A glutamate sits among the nonpolar side chains of one helix in our target, a YdhG-like domain-containing protein from Dactylosporangium. A nanobody meeting this surface has to accommodate both the charge and its greasy surroundings. All the structures and binding effects here are computed predictions, with no laboratory measurement behind them.

The target sequence: MTGDGEPSGFEELLAEHCASIGALTRHLREVILAARPDLTERVYRGWPGLGFHHPSRGCIAAVYPARDHVSVGFEHGADLPDPHGLLEGTGRRLRYLRFKPDDSAPTHEHLIEYLALATA

The starting nanobody: QVQLQESGGGLVQAGSSLRLACAATGSNFIILLMGWYRQAPGKQRGMVAIIDDDGVTFYADSVKGRFTISRDNAKNTVYLQMNSLKPEDTATYYCHALASKDRTSYKGRELYWGQGTQVTVSS

Predicted structure:
Amino acid sequence: MTGDGEPSGFEELLAEHCASIGALTRHLREVILAARPDLTERVYRGWPGLGFHHPSRGCIAAVYPARDHVSVGFEHGADLPDPHGLLEGTGRRLRYLRFKPDDSAPTHEHLIEYLALATA
Amino acid sequence: QVQLQESGGGLVQAGSSLRLACAATGSNFIILLMGWYRQAPGKQRGMVAIIDDDGVTFYADSVKGRFTISRDNAKNTVYLQMNSLKPEDTATYYCHALASKDRTSYKGRELYWGQGTQVTVSS
Repeated sequence: MTGDGEPSGFEELLAEHCASIGALTRHLREVILAARPDLTERVYRGWPGLGFHHPSRGCIAAVYPARDHVSVGFEHGADLPDPHGLLEGTGRRLRYLRFKPDDSAPTHEHLIEYLALATA
Repeated sequence: QVQLQESGGGLVQAGSSLRLACAATGSNFIILLMGWYRQAPGKQRGMVAIIDDDGVTFYADSVKGRFTISRDNAKNTVYLQMNSLKPEDTATYYCHALASKDRTSYKGRELYWGQGTQVTVSS
């Protein structure tokens, strides 16, 4: 972590988004780090987002802010159990949870649950 | 197939403690994680606590600081120590496990559920 506790480039990533999306992105980051403090963070430039990497498994999940939502993508999401039917995506491997800046599902507890499944 | 057997539920007063246990049995599977979900009447089944085979733990906000999950990998058994119980903790508690034939493959991972054990916390 940098001296301010955020990865290099993260403030720039959020600057392209409105305040509510920035706040939601920071919240989801904090949930992931609290659940898995052993993951390392990387700010992606090509597809702007914040990746969370396991030392031996590579990228596990990434947070992708968008105009009106924030997605948390799981690298091997197509192989995850989906007990609540909340995973979206039709690609070969990537699935994601789509969070809105309101109290609708998925919730941060859903994120914790799916993160546990993804990091197993 | 994996079979899950819970024990330890019951009726207690608020402020009391209970300890749940769940043993996983079966052949030809690796248990990747175990945990506890709960369901109160009229509510959806929700995560309580999860522990993976490296000992990393995940908790619902409502139980942090009061509940502790632990695991004995040799016995494929998960435990939930529930302290400072509140009436809001009243629910059926279900053990669950994520199992696979192959630790290195993401294919074929399945969730398994126990029958549930009732925890009732009276005020």

Numbering runs sequentially along each chain, without antibody conventions. The glutamate is the target's Glu113, which hydrogen-bonds to the binder's framework Tyr37. Each mutant is built from and compared with the parent, the best design so far, and every change is in the binder.

Would p.Leu32Gln disrupt binding to the target? Leu32, in CDR1, only grazes the target's Ala120. Yes, predicted binding is weaker, and the parent stays. Glutamine grazes the same alanine, but the binder's Lys107 loses its packing and salt bridge with the target's Asp79, so the cost may be indirect.

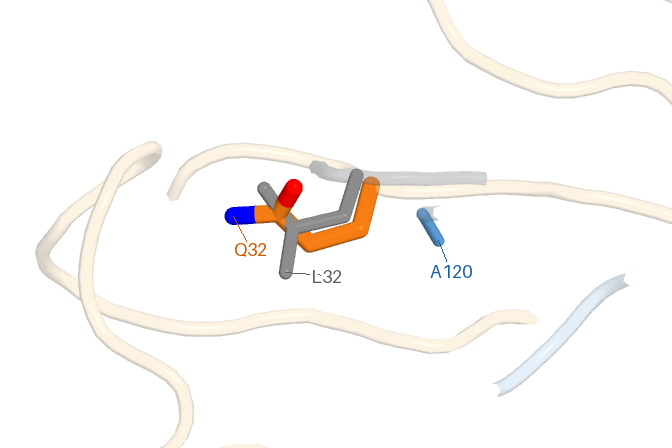
The p.Leu32Gln change beside Ala120, with the old side chain gray, the new one orange and the target blue. Each close-up shows one of several predicted models, with close polar atoms joined by dashes; a bond that most other predictions lack is treated as absent in the text.

Can p.Phe58Trp/p.Tyr106Gln be regarded as beneficial? Phe58, in CDR2, rests against the target's Ala35, Arg36, Ile112 and Ala116, while Tyr106, in CDR3, lies on its His76 and Asp79. No, the pair is predicted to be highly detrimental. The nanobody has no reliable placement. Tryptophan may be too bulky and glutamine may cover too little surface, but this mutant cannot separate the two.

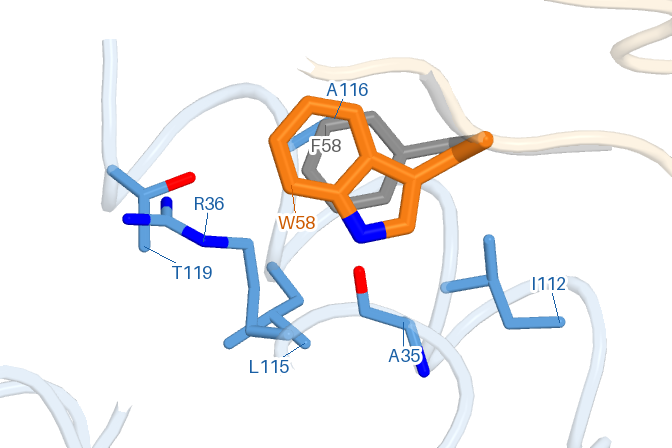
The p.Phe58Trp change, overlaid on the parent's pose, near target Ala35, Arg36, Ile112 and Ala116.

Will the target be bound less tightly after p.Tyr59Ala/p.Tyr106Lys? Tyr59 of CDR2 brushes the target's Ile112, and Tyr106 covers its His76 and Asp79. Yes, looser binding is expected. The pose becomes uncertain, and the loss of either aromatic ring could be responsible.

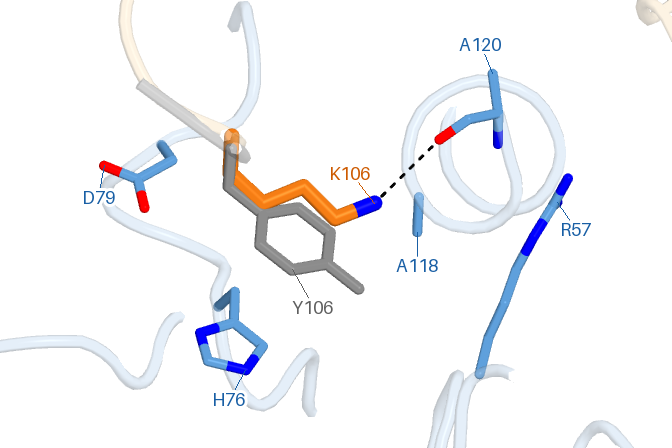
The p.Tyr106Lys change with target residues including Arg57, His76 and Asp79.

Is the p.Val56Ile/p.Ser100Thr version a better binder than the parent? Val56 of CDR2 just reaches the target's Ala35 and Arg36, while Ser100 of CDR3 makes no lasting contact. Yes, it is the better binder in the prediction and becomes the parent. The new residues behave much like the old, though the binder's Leu33 gains packing against the target's Ala116. Slightly larger side chains may adjust how the loops sit, but neither change can take the credit alone.

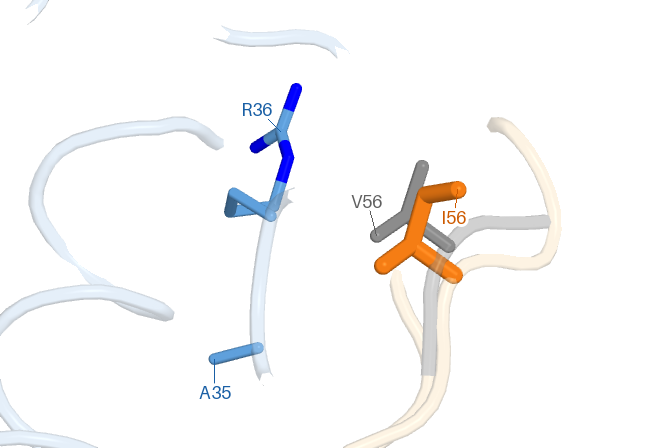
The p.Val56Ile change beside target Ala35 and Arg36.

Does p.Ile56Lys/p.Tyr106Asn still hold onto the target as well as before? Ile56 skims the target's Ala35 and Arg36, and Tyr106 leans on its His76 and Asp79. No, the modelled hold is far weaker. The nanobody adopts a different pose, with Lys56 hydrogen-bonding to the backbone of the target's Asp79 and Asn106 finding no steady partner. Losing the ring, adding a positive charge near Arg36, or both may undermine the original arrangement.

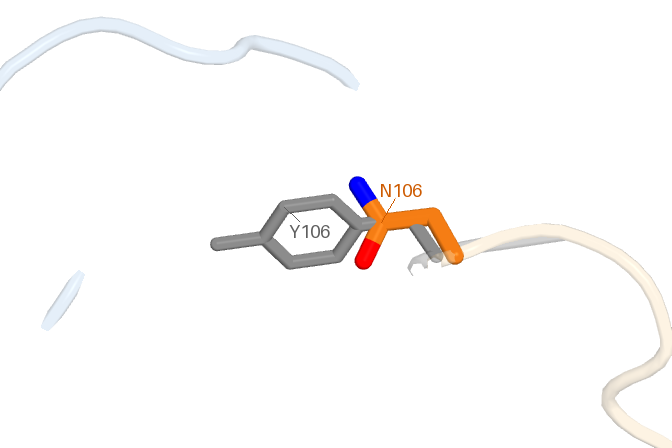
The p.Tyr106Asn change, with the parent overlaid on the mutant's pose.

Would p.Ile50Gly disrupt binding? Ile50, in CDR2, sits against the target's Glu113 and Ala116. No, predicted binding looks undisturbed, and the parent is kept. Glycine makes no steady contact and the binder's Phe58 slips off the target's Ala35, but the binder's Asp52 gains a salt bridge to the target's Arg36. That charge pair may offset the lost packing.

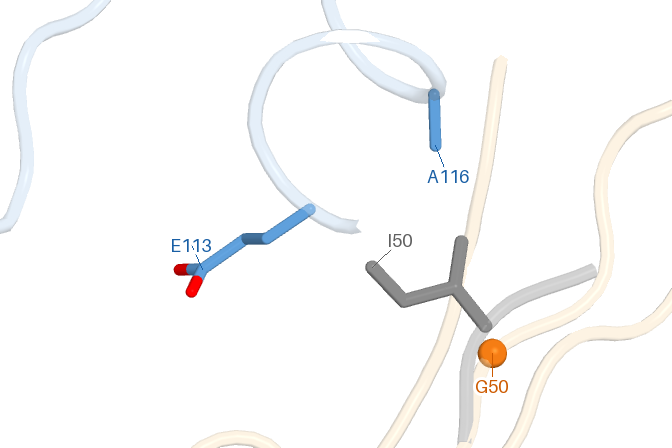
The p.Ile50Gly change facing target Glu113 and Ala116.

Can p.Tyr106Lys/p.Arg109Leu be counted as a help in engaging the target? Tyr106 meets the target's His76 and Asp79, while Arg109, also in CDR3, hydrogen-bonds to the backbone of its Ala120 and lies near its like-charged Arg57. No, the computed effect is severely detrimental. No dependable pose emerges. Any relief from charge repulsion seems outweighed by giving up the ring, the hydrogen bond or both.

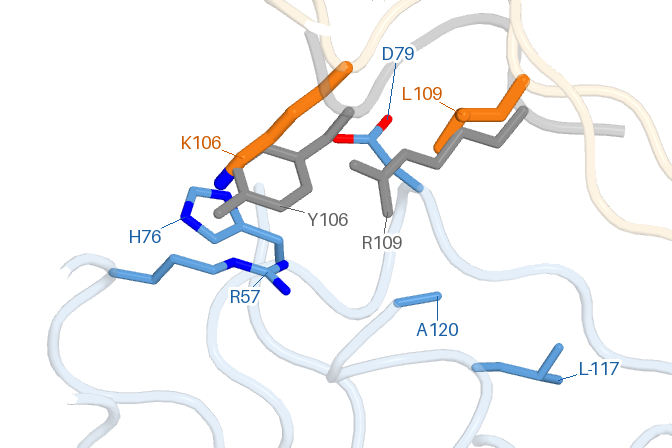
The p.Tyr106Lys/p.Arg109Leu changes, overlaid on the parent's pose, near target Arg57, His76, Asp79 and Ala120.

Will the target be held less tightly after p.Leu111Lys? Leu111 of CDR3 nestles against the target's Pro81 and Pro83. Yes, far less tightly, according to the prediction. The complex has no trustworthy arrangement. Proline rings offer a nonpolar surface, which probably suits leucine much better than a flexible, charged lysine.

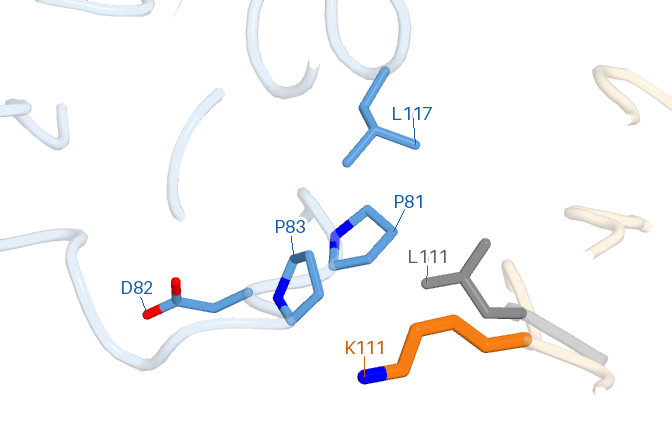
The p.Leu111Lys change with target Pro81, Asp82, Pro83 and Leu117.

Does p.Leu32Gln/p.Leu33Val make a better binder than the parent? Leu32 grazes the target's Ala120, whereas its CDR1 neighbour Leu33 presses against the target's Ala116, Leu117 and Ala120. No, it is predicted to be a far poorer binder. Its placement is unresolved. Valine may be too short to fill this patch, although the glutamine is already unfavorable by itself in the starting design.

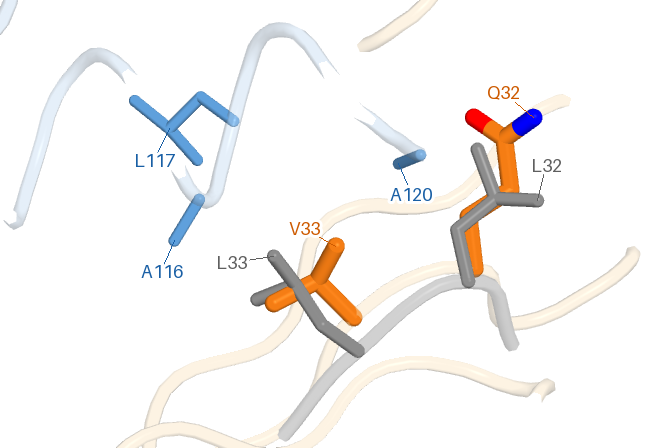
The p.Leu32Gln/p.Leu33Val changes beside target Ala116, Leu117 and Ala120.

Does p.Tyr106Gln alone hold on as well as the parent? The tyrosine spans the target's His76 and Asp79. No, it is expected to hold on less well. Glutamine keeps the contact with Asp79 but loses His76. With this change isolated, a reasonable inference is that the broad ring covers both residues in a way a slim polar chain cannot.

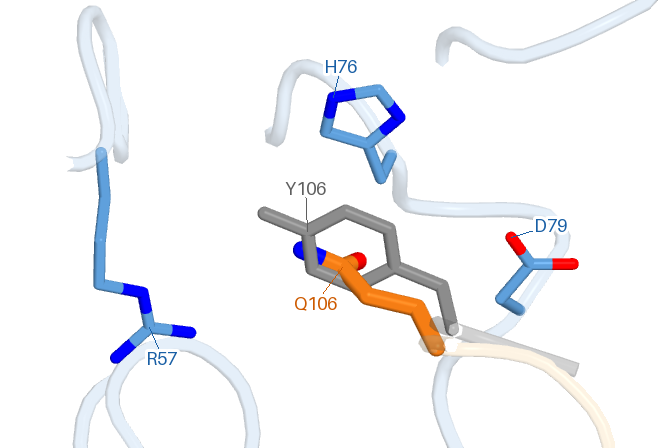
The p.Tyr106Gln change with target Arg57, His76 and Asp79.

Would p.Leu32Lys/p.Lys107Met disturb binding? Leu32 lightly touches the target's Ala120, and Lys107 of CDR3 lies against its Asp79, forming a salt bridge. Yes, modelled binding suffers. Met107 has no steady contact, while Lys32 settles on Ala120 but brings its charge near the target's Arg57. The binder's Arg109 leaves the vicinity of Arg57 and gains a hydrogen bond to the backbone of the target's Leu117. That apparently fails to compensate for the missing salt bridge, the new repulsion or both.

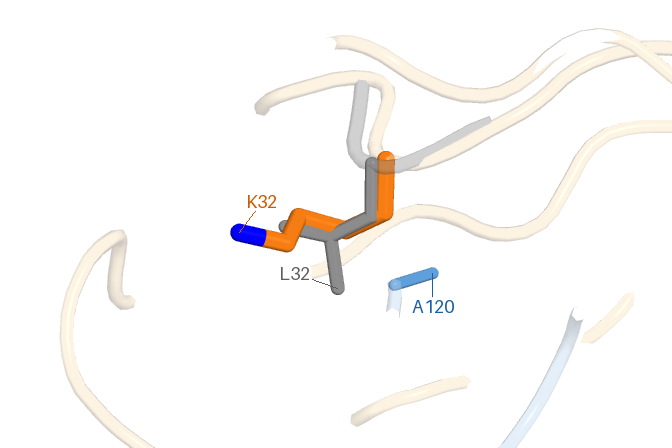
The p.Leu32Lys change beside target Ala120.

Can p.Leu33Arg be considered beneficial? Leu33 occupies the patch formed by the target's Ala116, Leu117 and Ala120. No, it is strongly detrimental to predicted binding. No convincing pose remains, probably because these nonpolar side chains cannot repay the cost of pulling a large, charged group out of water.

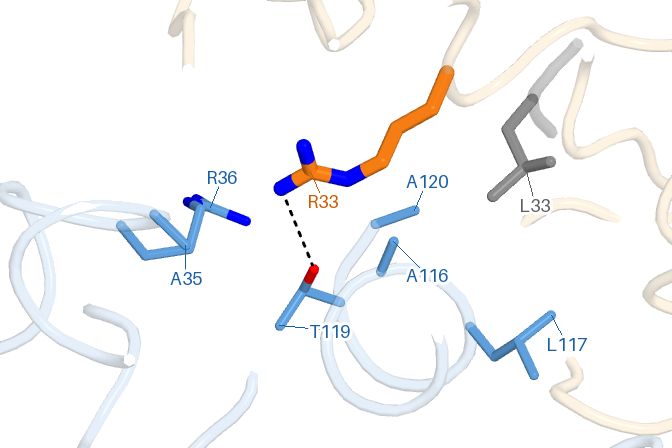
The p.Leu33Arg change with target residues including Arg36, Ala116, Leu117 and Ala120.

Will binding be looser after p.Ile56Ala? Ile56 makes only glancing contact with the target's Ala35 and Arg36. Yes, the target is predicted to be bound less tightly. Alanine actually packs against Arg36, so the contacts do not explain the result.

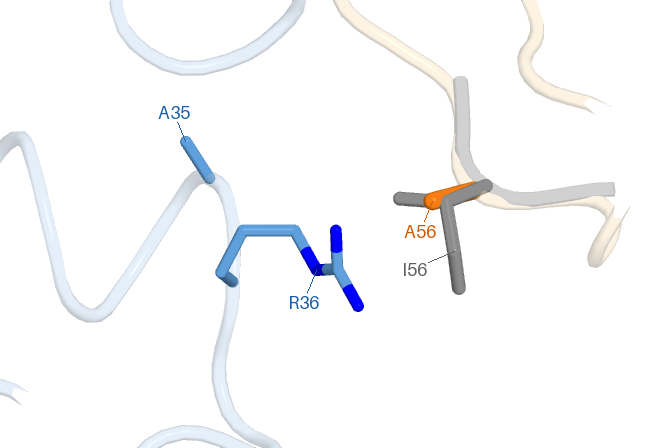
The p.Ile56Ala change next to target Ala35 and Arg36.

Is p.Leu33Phe/p.Ile50Val a better binder than the parent? Leu33 contacts the target's Ala116, Leu117 and Ala120, and Ile50 its Glu113 and Ala116. No, it is a much poorer binder in the model. It cannot be placed with confidence. Since position 50 tolerates even glycine, suspicion falls on crowding by the rigid phenylalanine, though that change is not tested alone.

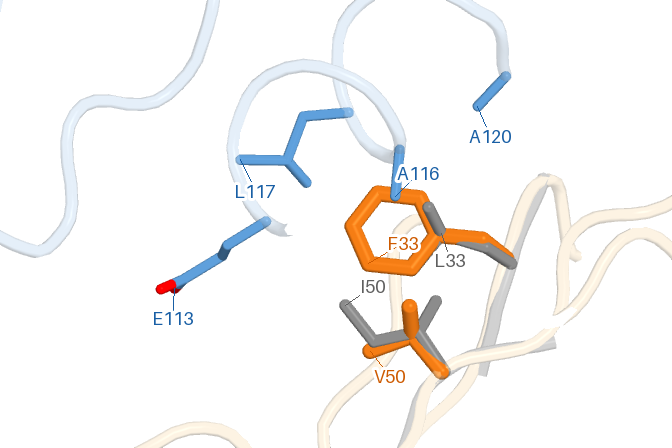
The p.Leu33Phe/p.Ile50Val changes, overlaid on the parent's pose, with target Glu113, Ala116, Leu117 and Ala120.

Does p.Ile56Arg/p.Arg109Ser keep the parent's hold on the target? Ile56 borders the target's Ala35 and Arg36, while Arg109 bonds to the backbone of its Ala120, close to its Arg57. No, the predicted hold is far weaker. The pose is in doubt. An arginine beside Arg36 may be repelled, and serine is probably too short to preserve the backbone hydrogen bond.

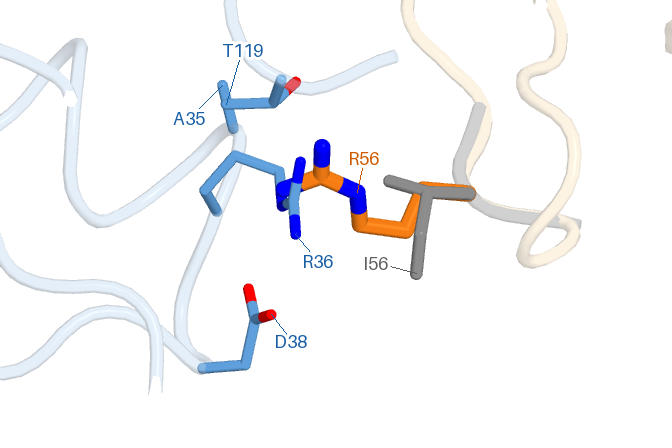
The p.Ile56Arg change, overlaid on the parent's pose, near target Ala35, Arg36, Asp38 and Thr119.

Would p.Phe58Tyr disrupt binding? Phe58 fits against the target's Ala35, Arg36, Ile112 and Ala116. No, it enhances predicted binding, and this mutant becomes the parent. Tyrosine retains all that packing and adds a hydrogen bond to Arg36. Its hydroxyl likely gives the arginine a polar partner while the ring, unlike tryptophan's, stays the same size.

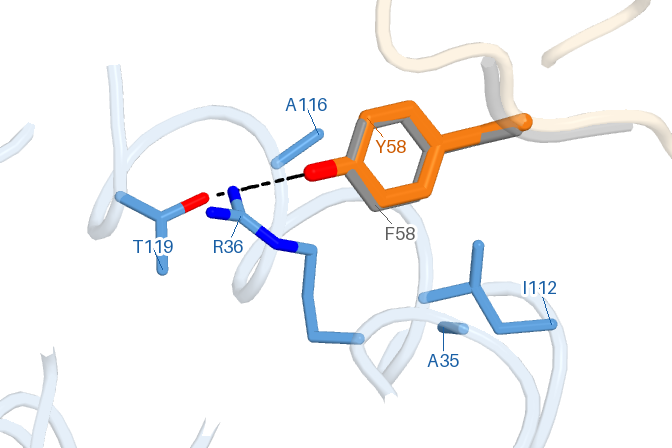
The p.Phe58Tyr change among target Ala35, Arg36, Ile112, Ala116 and Thr119.

Can p.Tyr106Glu be regarded as good for engaging the target? Tyr106 still rests on the target's His76 and Asp79. No, it is expected to be very detrimental. There is no reliable pose to inspect. Glutamate removes the ring, as glutamine does, and presumably adds repulsion from the negatively charged Asp79.

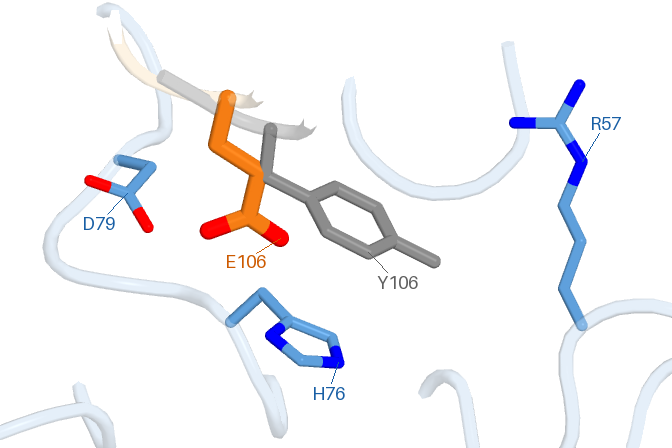
The p.Tyr106Glu change, overlaid on the parent's pose, with target Arg57, His76 and Asp79.

The best design overall carries p.Val56Ile/p.Phe58Tyr/p.Ser100Thr. Its predicted binding is far better than the starting nanobody's, and its interface is modelled with moderate confidence.

Its sequence: QVQLQESGGGLVQAGSSLRLACAATGSNFIILLMGWYRQAPGKQRGMVAIIDDDGITYYADSVKGRFTISRDNAKNTVYLQMNSLKPEDTATYYCHALATKDRTSYKGRELYWGQGTQVTVSS

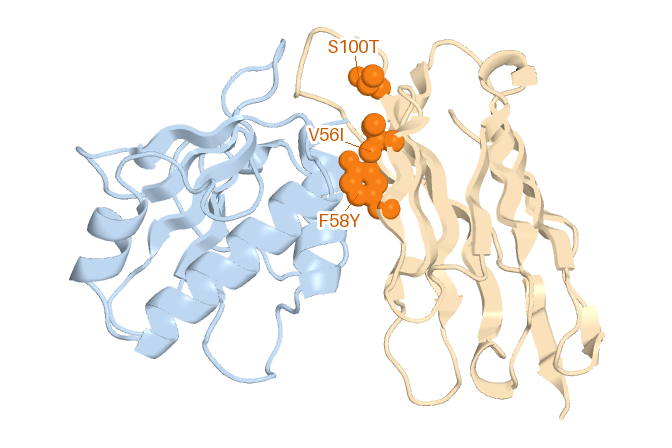
The whole final complex, with the target pale blue, the binder pale orange and side chains that differ from the start as orange spheres.

So what does this target want from a binder? The predictions favor well-fitted nonpolar packing, supported by polar partners for its charged residues. Leucine suits binder position 33, against the target's Ala116, Leu117 and Ala120, and position 111, against its Pro81 and Pro83. Tyrosine is preferred at 58, where it both packs and hydrogen-bonds to the target's Arg36, and at 106, across the target's His76 and Asp79.

The best design also meets Arg36 with its own Asp52 and Ile56, and keeps Lys107 paired with the target's Asp79 and Arg109 bonded to the backbone of the target's Ala120. The binder's Tyr37, Met47, Asp61 and Leu98 make contacts too, but their importance is untested. Position 50 can lose its side chain at little predicted cost.

The predictions argue against positive charge at binder positions 33 and 111, glutamine at 32, alanine at 56, and trading the ring at 106 for a polar chain, especially an acidic one. Less certainly, since these changes only come in pairs, they also discourage larger rings at 33 and 58, positive charge at 56, and giving up Lys107 or Arg109.